The starting design was an 83-residue minibinder that laid two helices against a largely helical face of its target, the hemerythrin HHE cation-binding protein from Gammaproteobacteria.

Target sequence: MTTILDFMTEKHRACDDAFAAAEEAVSLNEWQTATEQWRLFSDELKSHLEMEELVLFPRFEEATGNSNGPTNMMRMEHQQMLALSHQIESALSAEQDEEFLGLSETLMVLMQQHNMKEEQVLYPMADQSIPQAGETIEAMNKI

Starting design: QDFEEAFWKIIRKMRERIMELFKNGGGDEDDDELDELFEKLFRFIDEFAAEFIRKRRRKRSKHSTKDRDDDDDDDDDDDKKRQ

Predicted structure:
């Protein structure tokens, strides 16, 4: 039985892999590859954040009765990650490797901290609080 | 190591405490205590995850700058055999 934790952690790893591939391509000055990998990362990130904000967080809030707790903190961090992603896209378009890699290091730290909070706290709580994880996972896949 | 083991133990303990407060505080008027616990746990993660993030960055930098395979064993533990 696939849990919310297992499903969402796999999505985090997919984001991580595309992000690392984009960073490697920039460090090698392979800008077409970097652009392709960044697009994969950006698409995966946006899909992941929509799954959380449109399905998972509302269902968690309904199941627990808590609408001002960890889900609001995660939404705020999503906005920070997206803002930093837009700055990185500017460096990518200008082929500015030093600016890209400096900003990407900042985003990597932010994402790893963010993912750890979700994986260690929010997703386990969701699995315990939301009945029938498979139905929630199916709804997230339809996004 | 003992530091990493203590780190994960603290996270599990704080998560269990938070989950107990959710179940016991069904009226949600104790949100101040919950907010404090979430803030403490999230700050703890933010502060201590940086150690793991720096180690990951050093490994990535070694791949970019050439082969220096002899110097990257500081984070290994032999947990392969526990049976």
């Amino acid at each position: 039985m696939t849990t919310i934790l297992d499903f969402m952690t796999e999505k985090h790893r997919a984001c991580d892999d595309a992000f690392a591939a984009a960073e490697e391509a920039v460090s090698l000055n392979e800008w077409q590859t970097a652009t392709e990998q960044w697009r994969l990362f950006s698409d995966e990130l946006k899909s992941h954040l929509e799954m959380e904000e449109l399905v998972l967080f509302p269902r968690f809030e309904e199941a627990t009765g808590n609408s001002n707790g960890p889900t609001n903190m995660m939404r705020m961090e999503h906005q920070q990650m997206l803002a930093l992603s837009h700055q990185i896209e500017s460096a990518l378009s200008a082929e500015q490797d030093e600016e890209f890699l400096g900003l990407s290091e900042t985003l990597m730290v932010l994402m790893q901290q963010h993912n750890m909070k979700e994986e260690q706290v929010l997703y386990p709580m969701a699995d315990q609080s939301i009945p029938q994880a498979g139905e929630t996972i199916e709804a997230m896949n339809k996004i | 190591q003992d530091f990493e083991e203590a780190f994960w133990k603290i996270i599990r303990k704080m998560r269990e405490r938070i989950m107990e407060l959710f179940k016991n505080g069904g009226g949600d008027e104790d949100d101040d205590e919950l907010d404090e616990l979430f803030e403490k746990l999230f700050r703890f993660i933010d502060e201590f995850a940086a150690e793991f993030i720096r180690k990951r960055r050093r490994k990535r930098s070694k791949h970019s700058t050439k082969d220096r395979d002899d110097d990257d064993d500081d984070d290994d533990d032999d947990d392969k055999k526990r049976q």

Along the binder's second helix, Phe38, Leu41, Phe42 and Ile45 covered a mostly nonpolar target patch that included Pro70, Met73, Met74, Met116 and Val121. Binder Asp46 formed a salt bridge with target Lys117, despite lying near the like-charged Glu77, and Ala49, Ile53 and Arg57 extended the interface toward target Glu105. The first helix ran alongside, meeting target Met116, Gln120, Met125 and Gln128. All structures and outcomes here were computed by structure prediction, and binding was never measured.

## Variant 1

With F7M, L34I and L41Y, the design scored level with the start, which remained the current lead. Binder Phe7 had rested on target Met116 and Leu41 on target Val121, and neither replacement kept a steady contact. Ile34 only grazed target Asn66. The two lost contacts appeared dispensable in this combination.

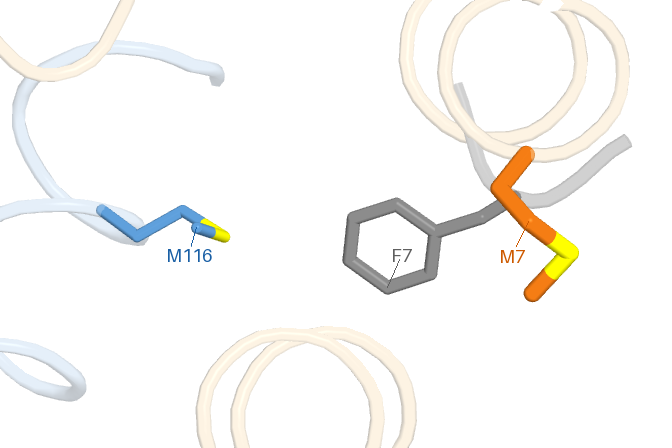
F7M beside target Met116, with the old side chain gray, the new one orange and target residues blue. The close-ups each come from a single predicted structure, whose polar contacts are dashed; only those that persist from model to model count as bonds in the text.

## Variant 2

M19A, D28E and E39D together made no appreciable difference. Shortening binder Met19 to alanine removed its packing against target Met125 and left only a faint touch on Gln128, suggesting that a long side chain was optional there. Binder Glu28 stayed off the target, and Asp39 brushed target Met73.

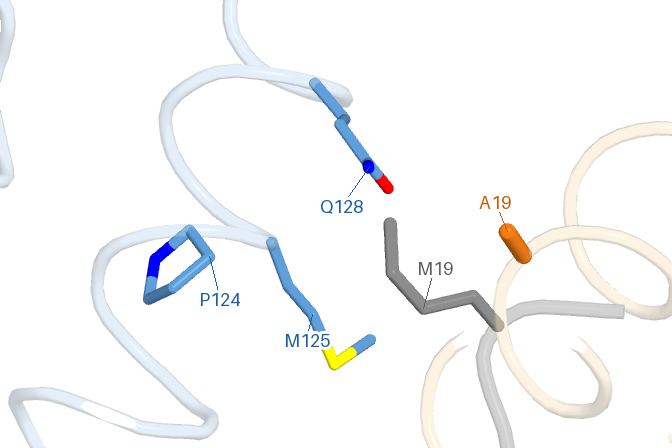
M19A with target Pro124, Met125 and Gln128.

## Variant 3

The pair E39K and L41D underperformed the current lead in silico. Binder Leu41 had packed against target Val121, which the aspartate scarcely reached, while Lys39 made only glancing contact with target Met73. A carboxylate is costly to shield from water beside a nonpolar group, so L41D was the likelier cause, although it was not tested alone.

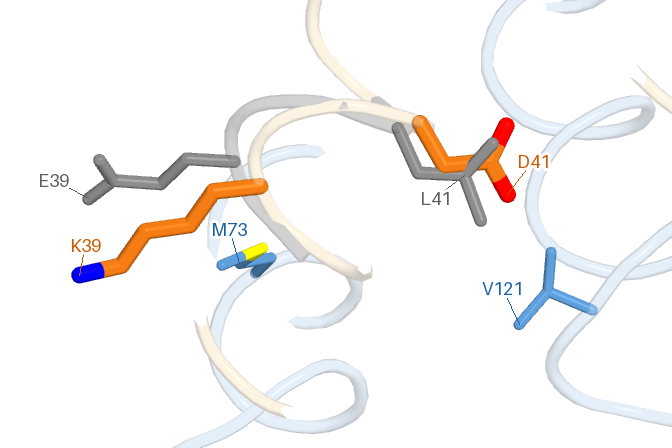
L41D and E39K with target Met73 and Val121.

## Variant 4

Combining F42H with I45L gave a design that scored below the current lead. Binder Phe42 had spanned target Pro70, Met73, Met74, Lys117 and Val121. The smaller, more polar histidine kept its packing only on Met73 and hydrogen-bonded to Lys117. Binder Leu45 retained the isoleucine's partners, target Met116 and Lys117, so the lost coverage at position 42 seemed the better explanation.

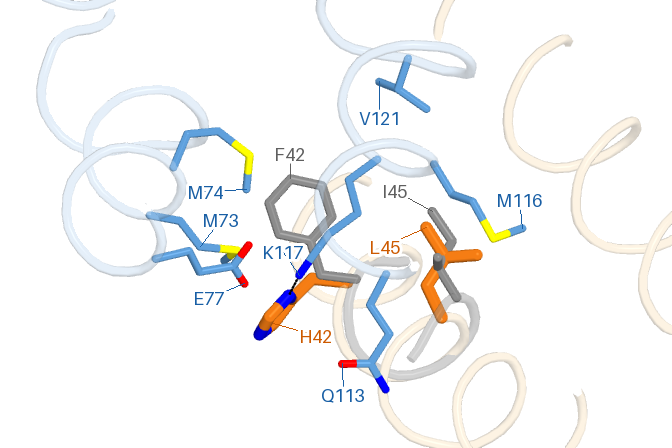
F42H and I45L among target residues including Met73, Met74, Met116, Lys117 and Val121.

## Variant 5

The variant carrying M19H and I45E scored far below the current lead. It could not be placed on the target with confidence, leaving no new contacts to read. Binder Ile45 had lain against target Met116 and Lys117, and glutamate plausibly forced a charge into that packed region. Position 19 had already accepted alanine, though a contribution from histidine could not be excluded.

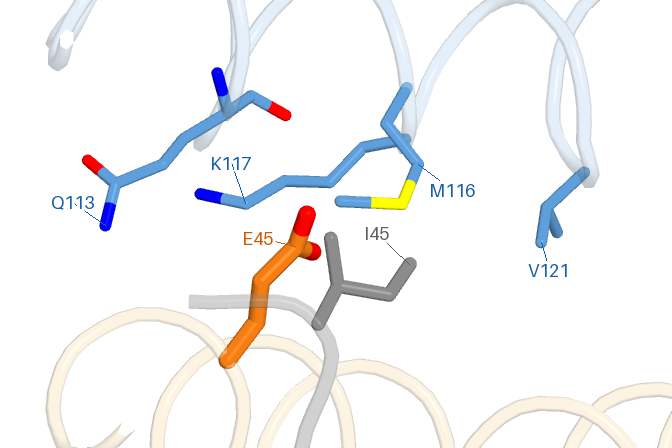
I45E with target Gln113, Met116, Lys117 and Val121.

## Variant 6

F22M, F42Y and I53S left the standing essentially unchanged. Binder Tyr42 kept all the phenylalanine's partners and added a hydrogen bond to the backbone of target Pro70, consistent with a site suited to a large aromatic ring. Met22 held on to target Met125 and reached Thr64. Ser53 largely gave up the isoleucine's packing on target Met108, Val109 and Gln112, at no evident net cost.

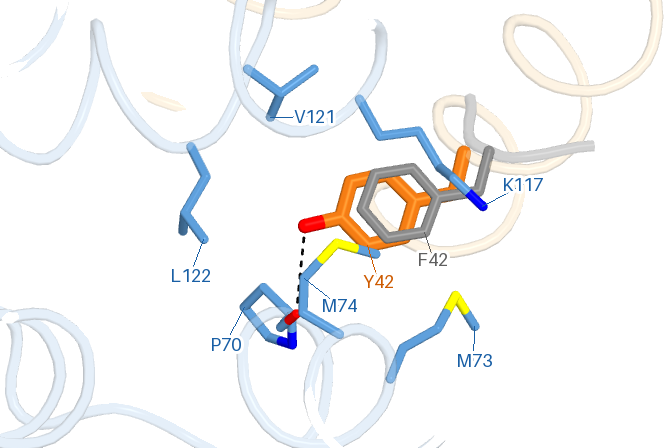
F42Y with target Pro70, Met73, Met74, Lys117, Val121 and Leu122.

## Variant 7

Introducing L34F and L41R made the design underperform the current lead by a wide margin in silico. Binder Arg41 lost the leucine's contact with target Val121, and Phe34 merely skimmed target Asn66. Tyrosine at position 41 had lost the same contact harmlessly, so the trouble may have been charge, as suspected for aspartate. The bulkier residue at position 34 could also have mattered.

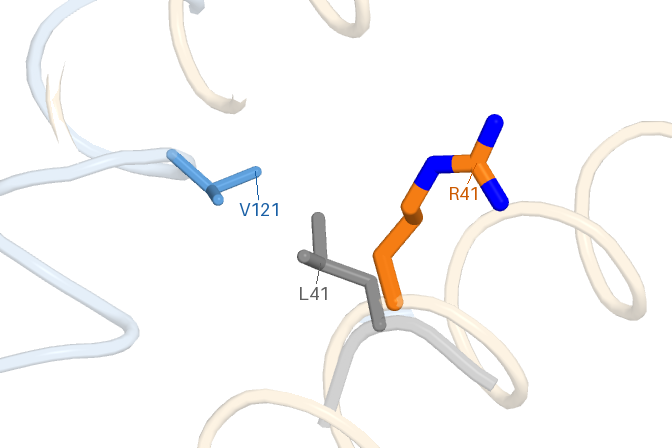
L41R beside target Val121.

## Variant 8

D28E with R60H scored about even with the current lead. Binder position 28, in a loop, made no steady target contact with either acid, and His60 lost only the arginine's marginal approach to target Ala20. Both positions were peripheral, which fitted the lack of effect.

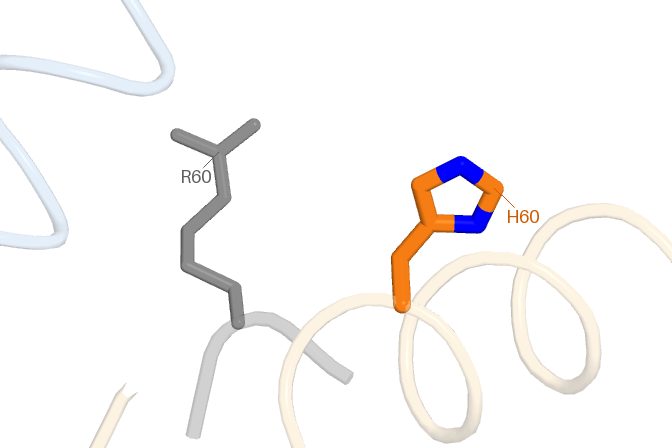
R60H, with the old binder overlaid on the new pose and no target residue near enough to draw.

## Variant 9

Three first-helix substitutions, W8N, R15V and M19V, neither raised nor lowered the design appreciably. Binder Asn8 exchanged the tryptophan's packing on target Met116 and Gln120 for a hydrogen bond to Gln120. Val15 made the opposite trade, losing the arginine's hydrogen bond to the Gln120 backbone but packing on target Val121. Val19 still met target Met125 and Gln128. This helix seemed to accommodate quite different chemistries.

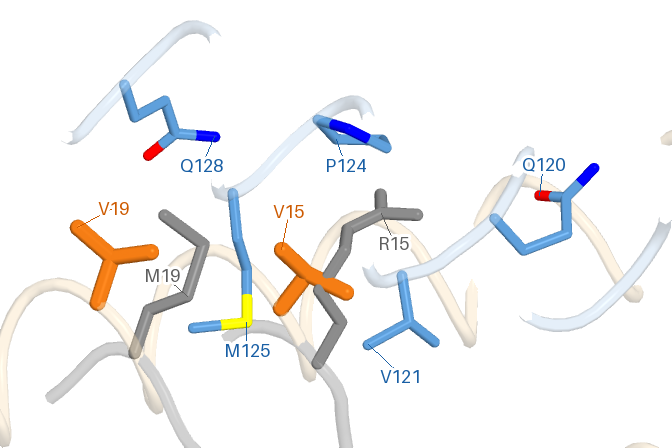
R15V and M19V with target Gln120, Val121, Pro124, Met125 and Gln128.

## Variant 10

With M19A, F42K and D46G, the design scored far below the current lead. No reliable binding pose emerged. Lysine replaced the binder's Phe42 ring with a positive charge where it had met target Lys117, while glycine removed the Asp46 salt bridge to that residue and may have weakened the helix. Since M19A had been tolerated earlier, these two were the likely causes, in unknown proportion.

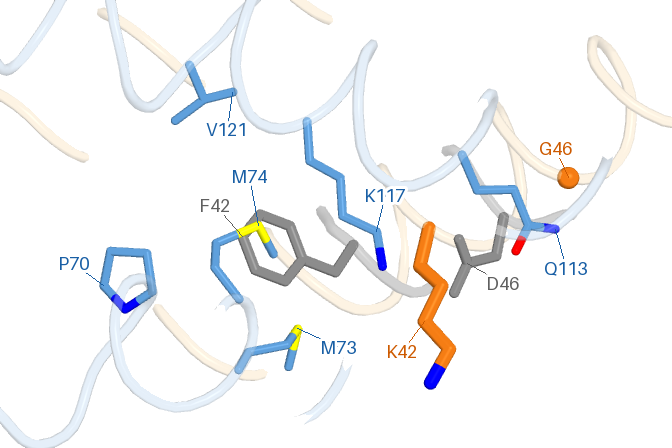
F42K and D46G with target Pro70, Met73, Met74, Gln113, Lys117 and Val121.

## Variant 11

I18M, A49D and I53V together underperformed the current lead in silico. Binder Met18 gained packing on target Val121 and Met125, whereas Val53 kept Val109 but lost Met108 and Gln112. Asp49 lay against target Gln113 and no longer touched the alanine's partner, Met116. A charge beside that methionine may have been unfavorable, especially as position 53 had tolerated even serine.

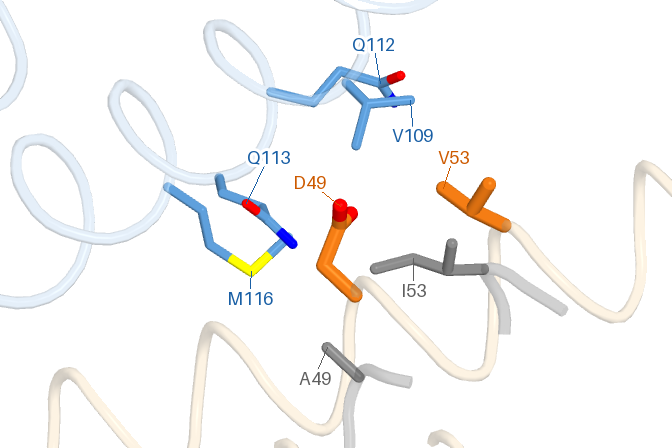
I53V and A49D with target Val109, Gln112, Gln113 and Met116, the old binder overlaid on the new pose.

## Variant 12

Pairing A49L with I53V brought the design out level with the current lead. Binder Val53 again packed only on target Val109, but Leu49 kept target Met116 and added Gln113. The shared valine made this a useful comparison: the preceding decline more probably came from A49D or I18M than from I53V.

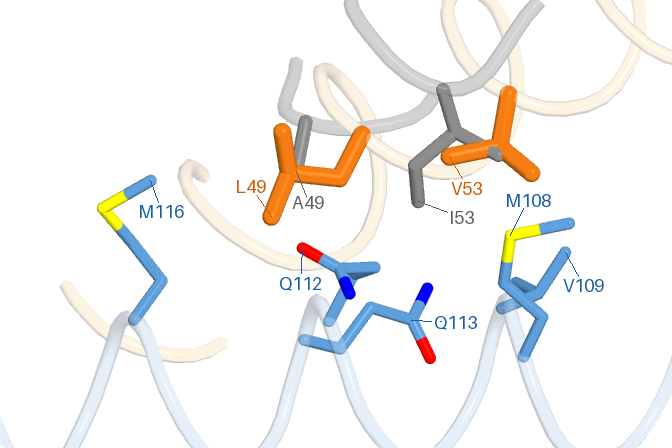
I53V and A49L with target Met108, Val109, Gln112, Gln113 and Met116.

## Variant 13

The combination of F7I, I11L and F42Y scored below the current lead. Binder Tyr42 made the same contacts as in variant 6, and Leu11 stayed on target Gln120. However, the pose shifted, and both Ile7 and the unchanged Trp8 lost target Met116. The first-helix substitutions may have altered how the binder sat, but the contacts alone did not explain the decline, since similar losses had been tolerated before.

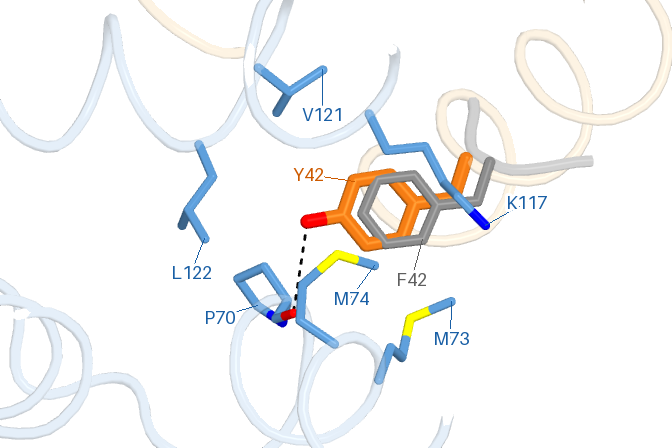
F42Y with target residues including Pro70, Met73, Met74, Lys117 and Val121.

## Variant 14

For M19N, E39R and F42Y, the result was a near tie with the current lead. Binder Asn19 had only a light touch on target Met125 and Gln128, while Arg39 gained packing on target Met73. Tyr42 covered most of the phenylalanine's site, though without target Val121 or the backbone hydrogen bond. Tyrosine again looked acceptable, with no sign of an advantage.

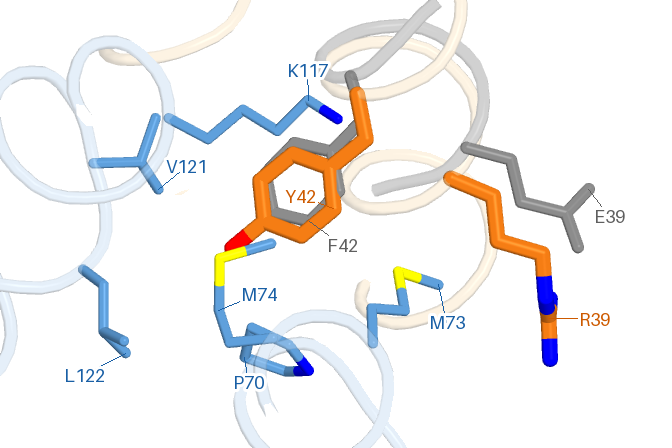
F42Y and E39R with target Pro70, Met73, Met74, Lys117, Val121 and Leu122.

## Variant 15

A49V with R58A outperformed the current lead in silico, and both substitutions were carried forward. Binder Ala49 had packed only on target Met116, whereas valine also reached Gln112 and Gln113. Position 58 had no steady target contact before or after. A compact branched side chain may have filled this space better than alanine or the longer leucine, although an indirect benefit from R58A remained possible.

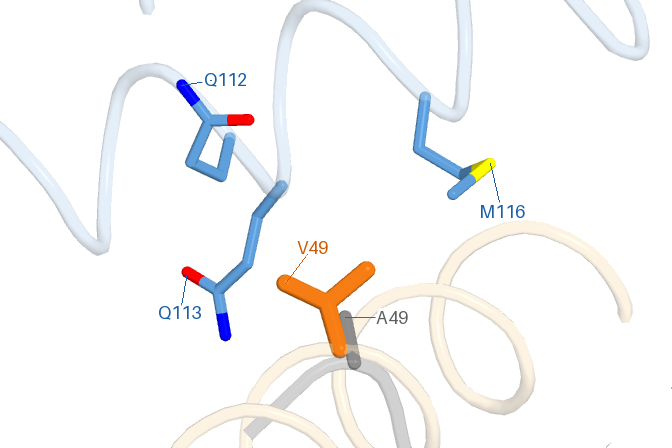
A49V with target Gln112, Gln113 and Met116.

## Variant 16

Adding W8I, D35N and D79L produced a variant that scored above the current lead and replaced it. Binder Asp35 had hovered near target Asn66 and Gly69, and the neutral asparagine formed a hydrogen bond to Asn66. Ile8 kept target Gln120 but gave up Met116, and Leu79 grazed target Gln112. Elsewhere, binder Ile11 regained contact with Gln120, and Arg15 settled against target Pro124 and Met125. Either the new hydrogen bond or a better-seated first helix could have helped, and no substitution was isolated.

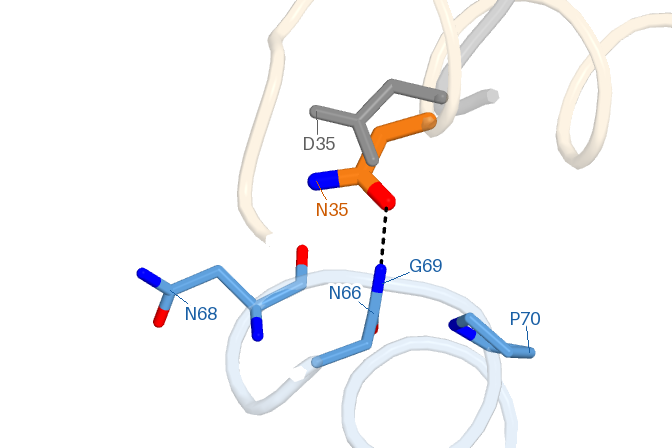
D35N with target Asn66, Asn68, Gly69 and Pro70.

## Variant 17

R56K and R82L scored on a par with the current lead and were not kept. Binder position 56 stayed clear of the target, and Leu82 just brushed target Gln120. In the binder's tail, Asp76 came against target Gln112 and the like-charged Asp16, with no evident net effect.

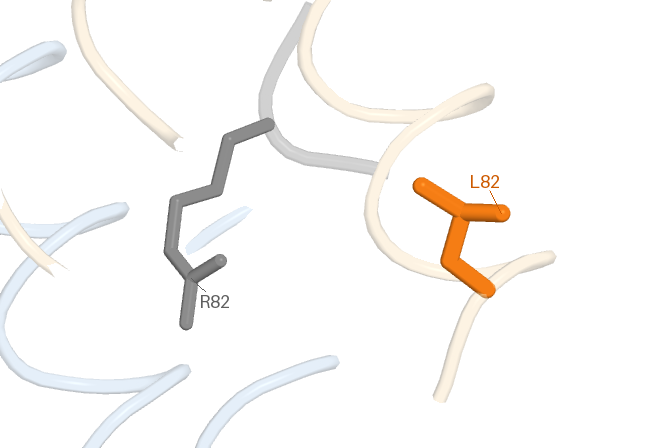
R82L, with the old binder overlaid on the new pose and no target residue within drawing range.

## Variant 18

After E5Q and F22R, the design performed much as before, and the current lead stood. Binder position 5 had no steady target contact either way. Phe22 had packed on target Thr64, Asn66 and Met125, while arginine kept Thr64 and hydrogen-bonded to Ser129. At this edge of the interface, a polar contact apparently could stand in for lost packing.

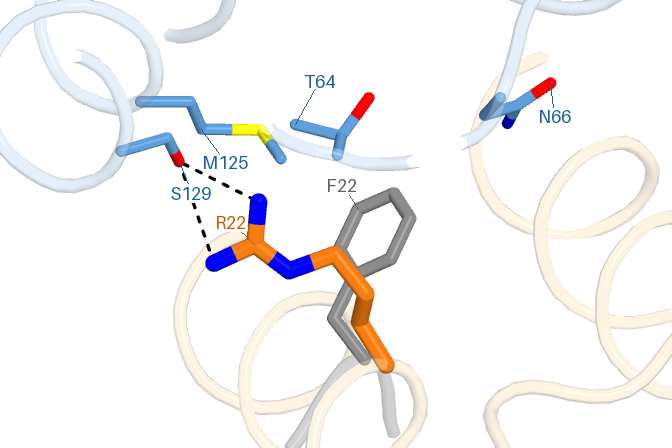
F22R with target Thr64, Asn66, Met125 and Ser129.

## What the predictions favored

The best design was variant 16, which carried W8I, D35N, A49V, R58A and D79L. It scored far above the start and had a confidently predicted interface.

Final design: QDFEEAFIKIIRKMRERIMELFKNGGGDEDDDELNELFEKLFRFIDEFVAEFIRKRRAKRSKHSTKDRDDDDDDDDDDLKKRQ

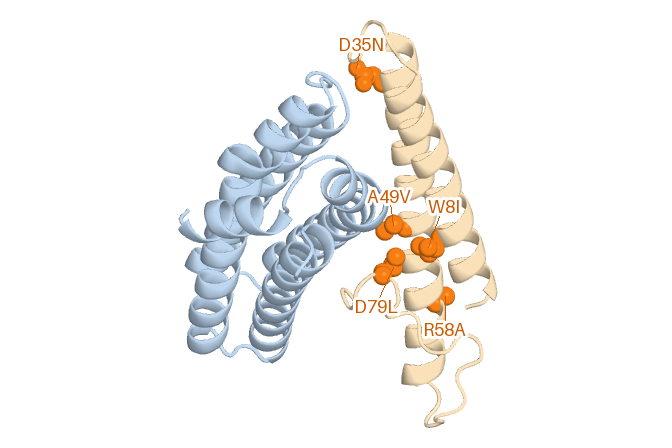
The whole final complex, with the target pale blue, the binder pale orange and side chains that differ from the start as orange spheres.

The predictions favored preserving the nonpolar face of the binder's second helix. Position 42 suited phenylalanine, or tyrosine, spread over target Pro70, Met73, Met74, Lys117 and Val121. Phe38, which was never varied, and Leu41 also covered Val121, while Ile45 lay on target Met116 and Lys117. Binder Asp46 kept its salt bridge to Lys117, though its value was never tested separately.

The improved designs had valine at binder position 49, against target Gln112, Gln113 and Met116, and the best added asparagine at 35, bonded to target Asn66, and isoleucine at 8, on target Gln120. Each arrived with other substitutions, so its individual benefit remained an inference. Binder positions 15, 19, 22 and 53 touched the target but accepted varied side chains.

The main thing to avoid was charge or lost ring coverage in the central patch. Every variant with a charged residue at binder position 41, 42, 45 or 49 scored below the current lead, as did the one with histidine at 42. The modelled interface favored close-fitting hydrophobic side chains at these positions, with polar groups placed around them where the target offered a partner.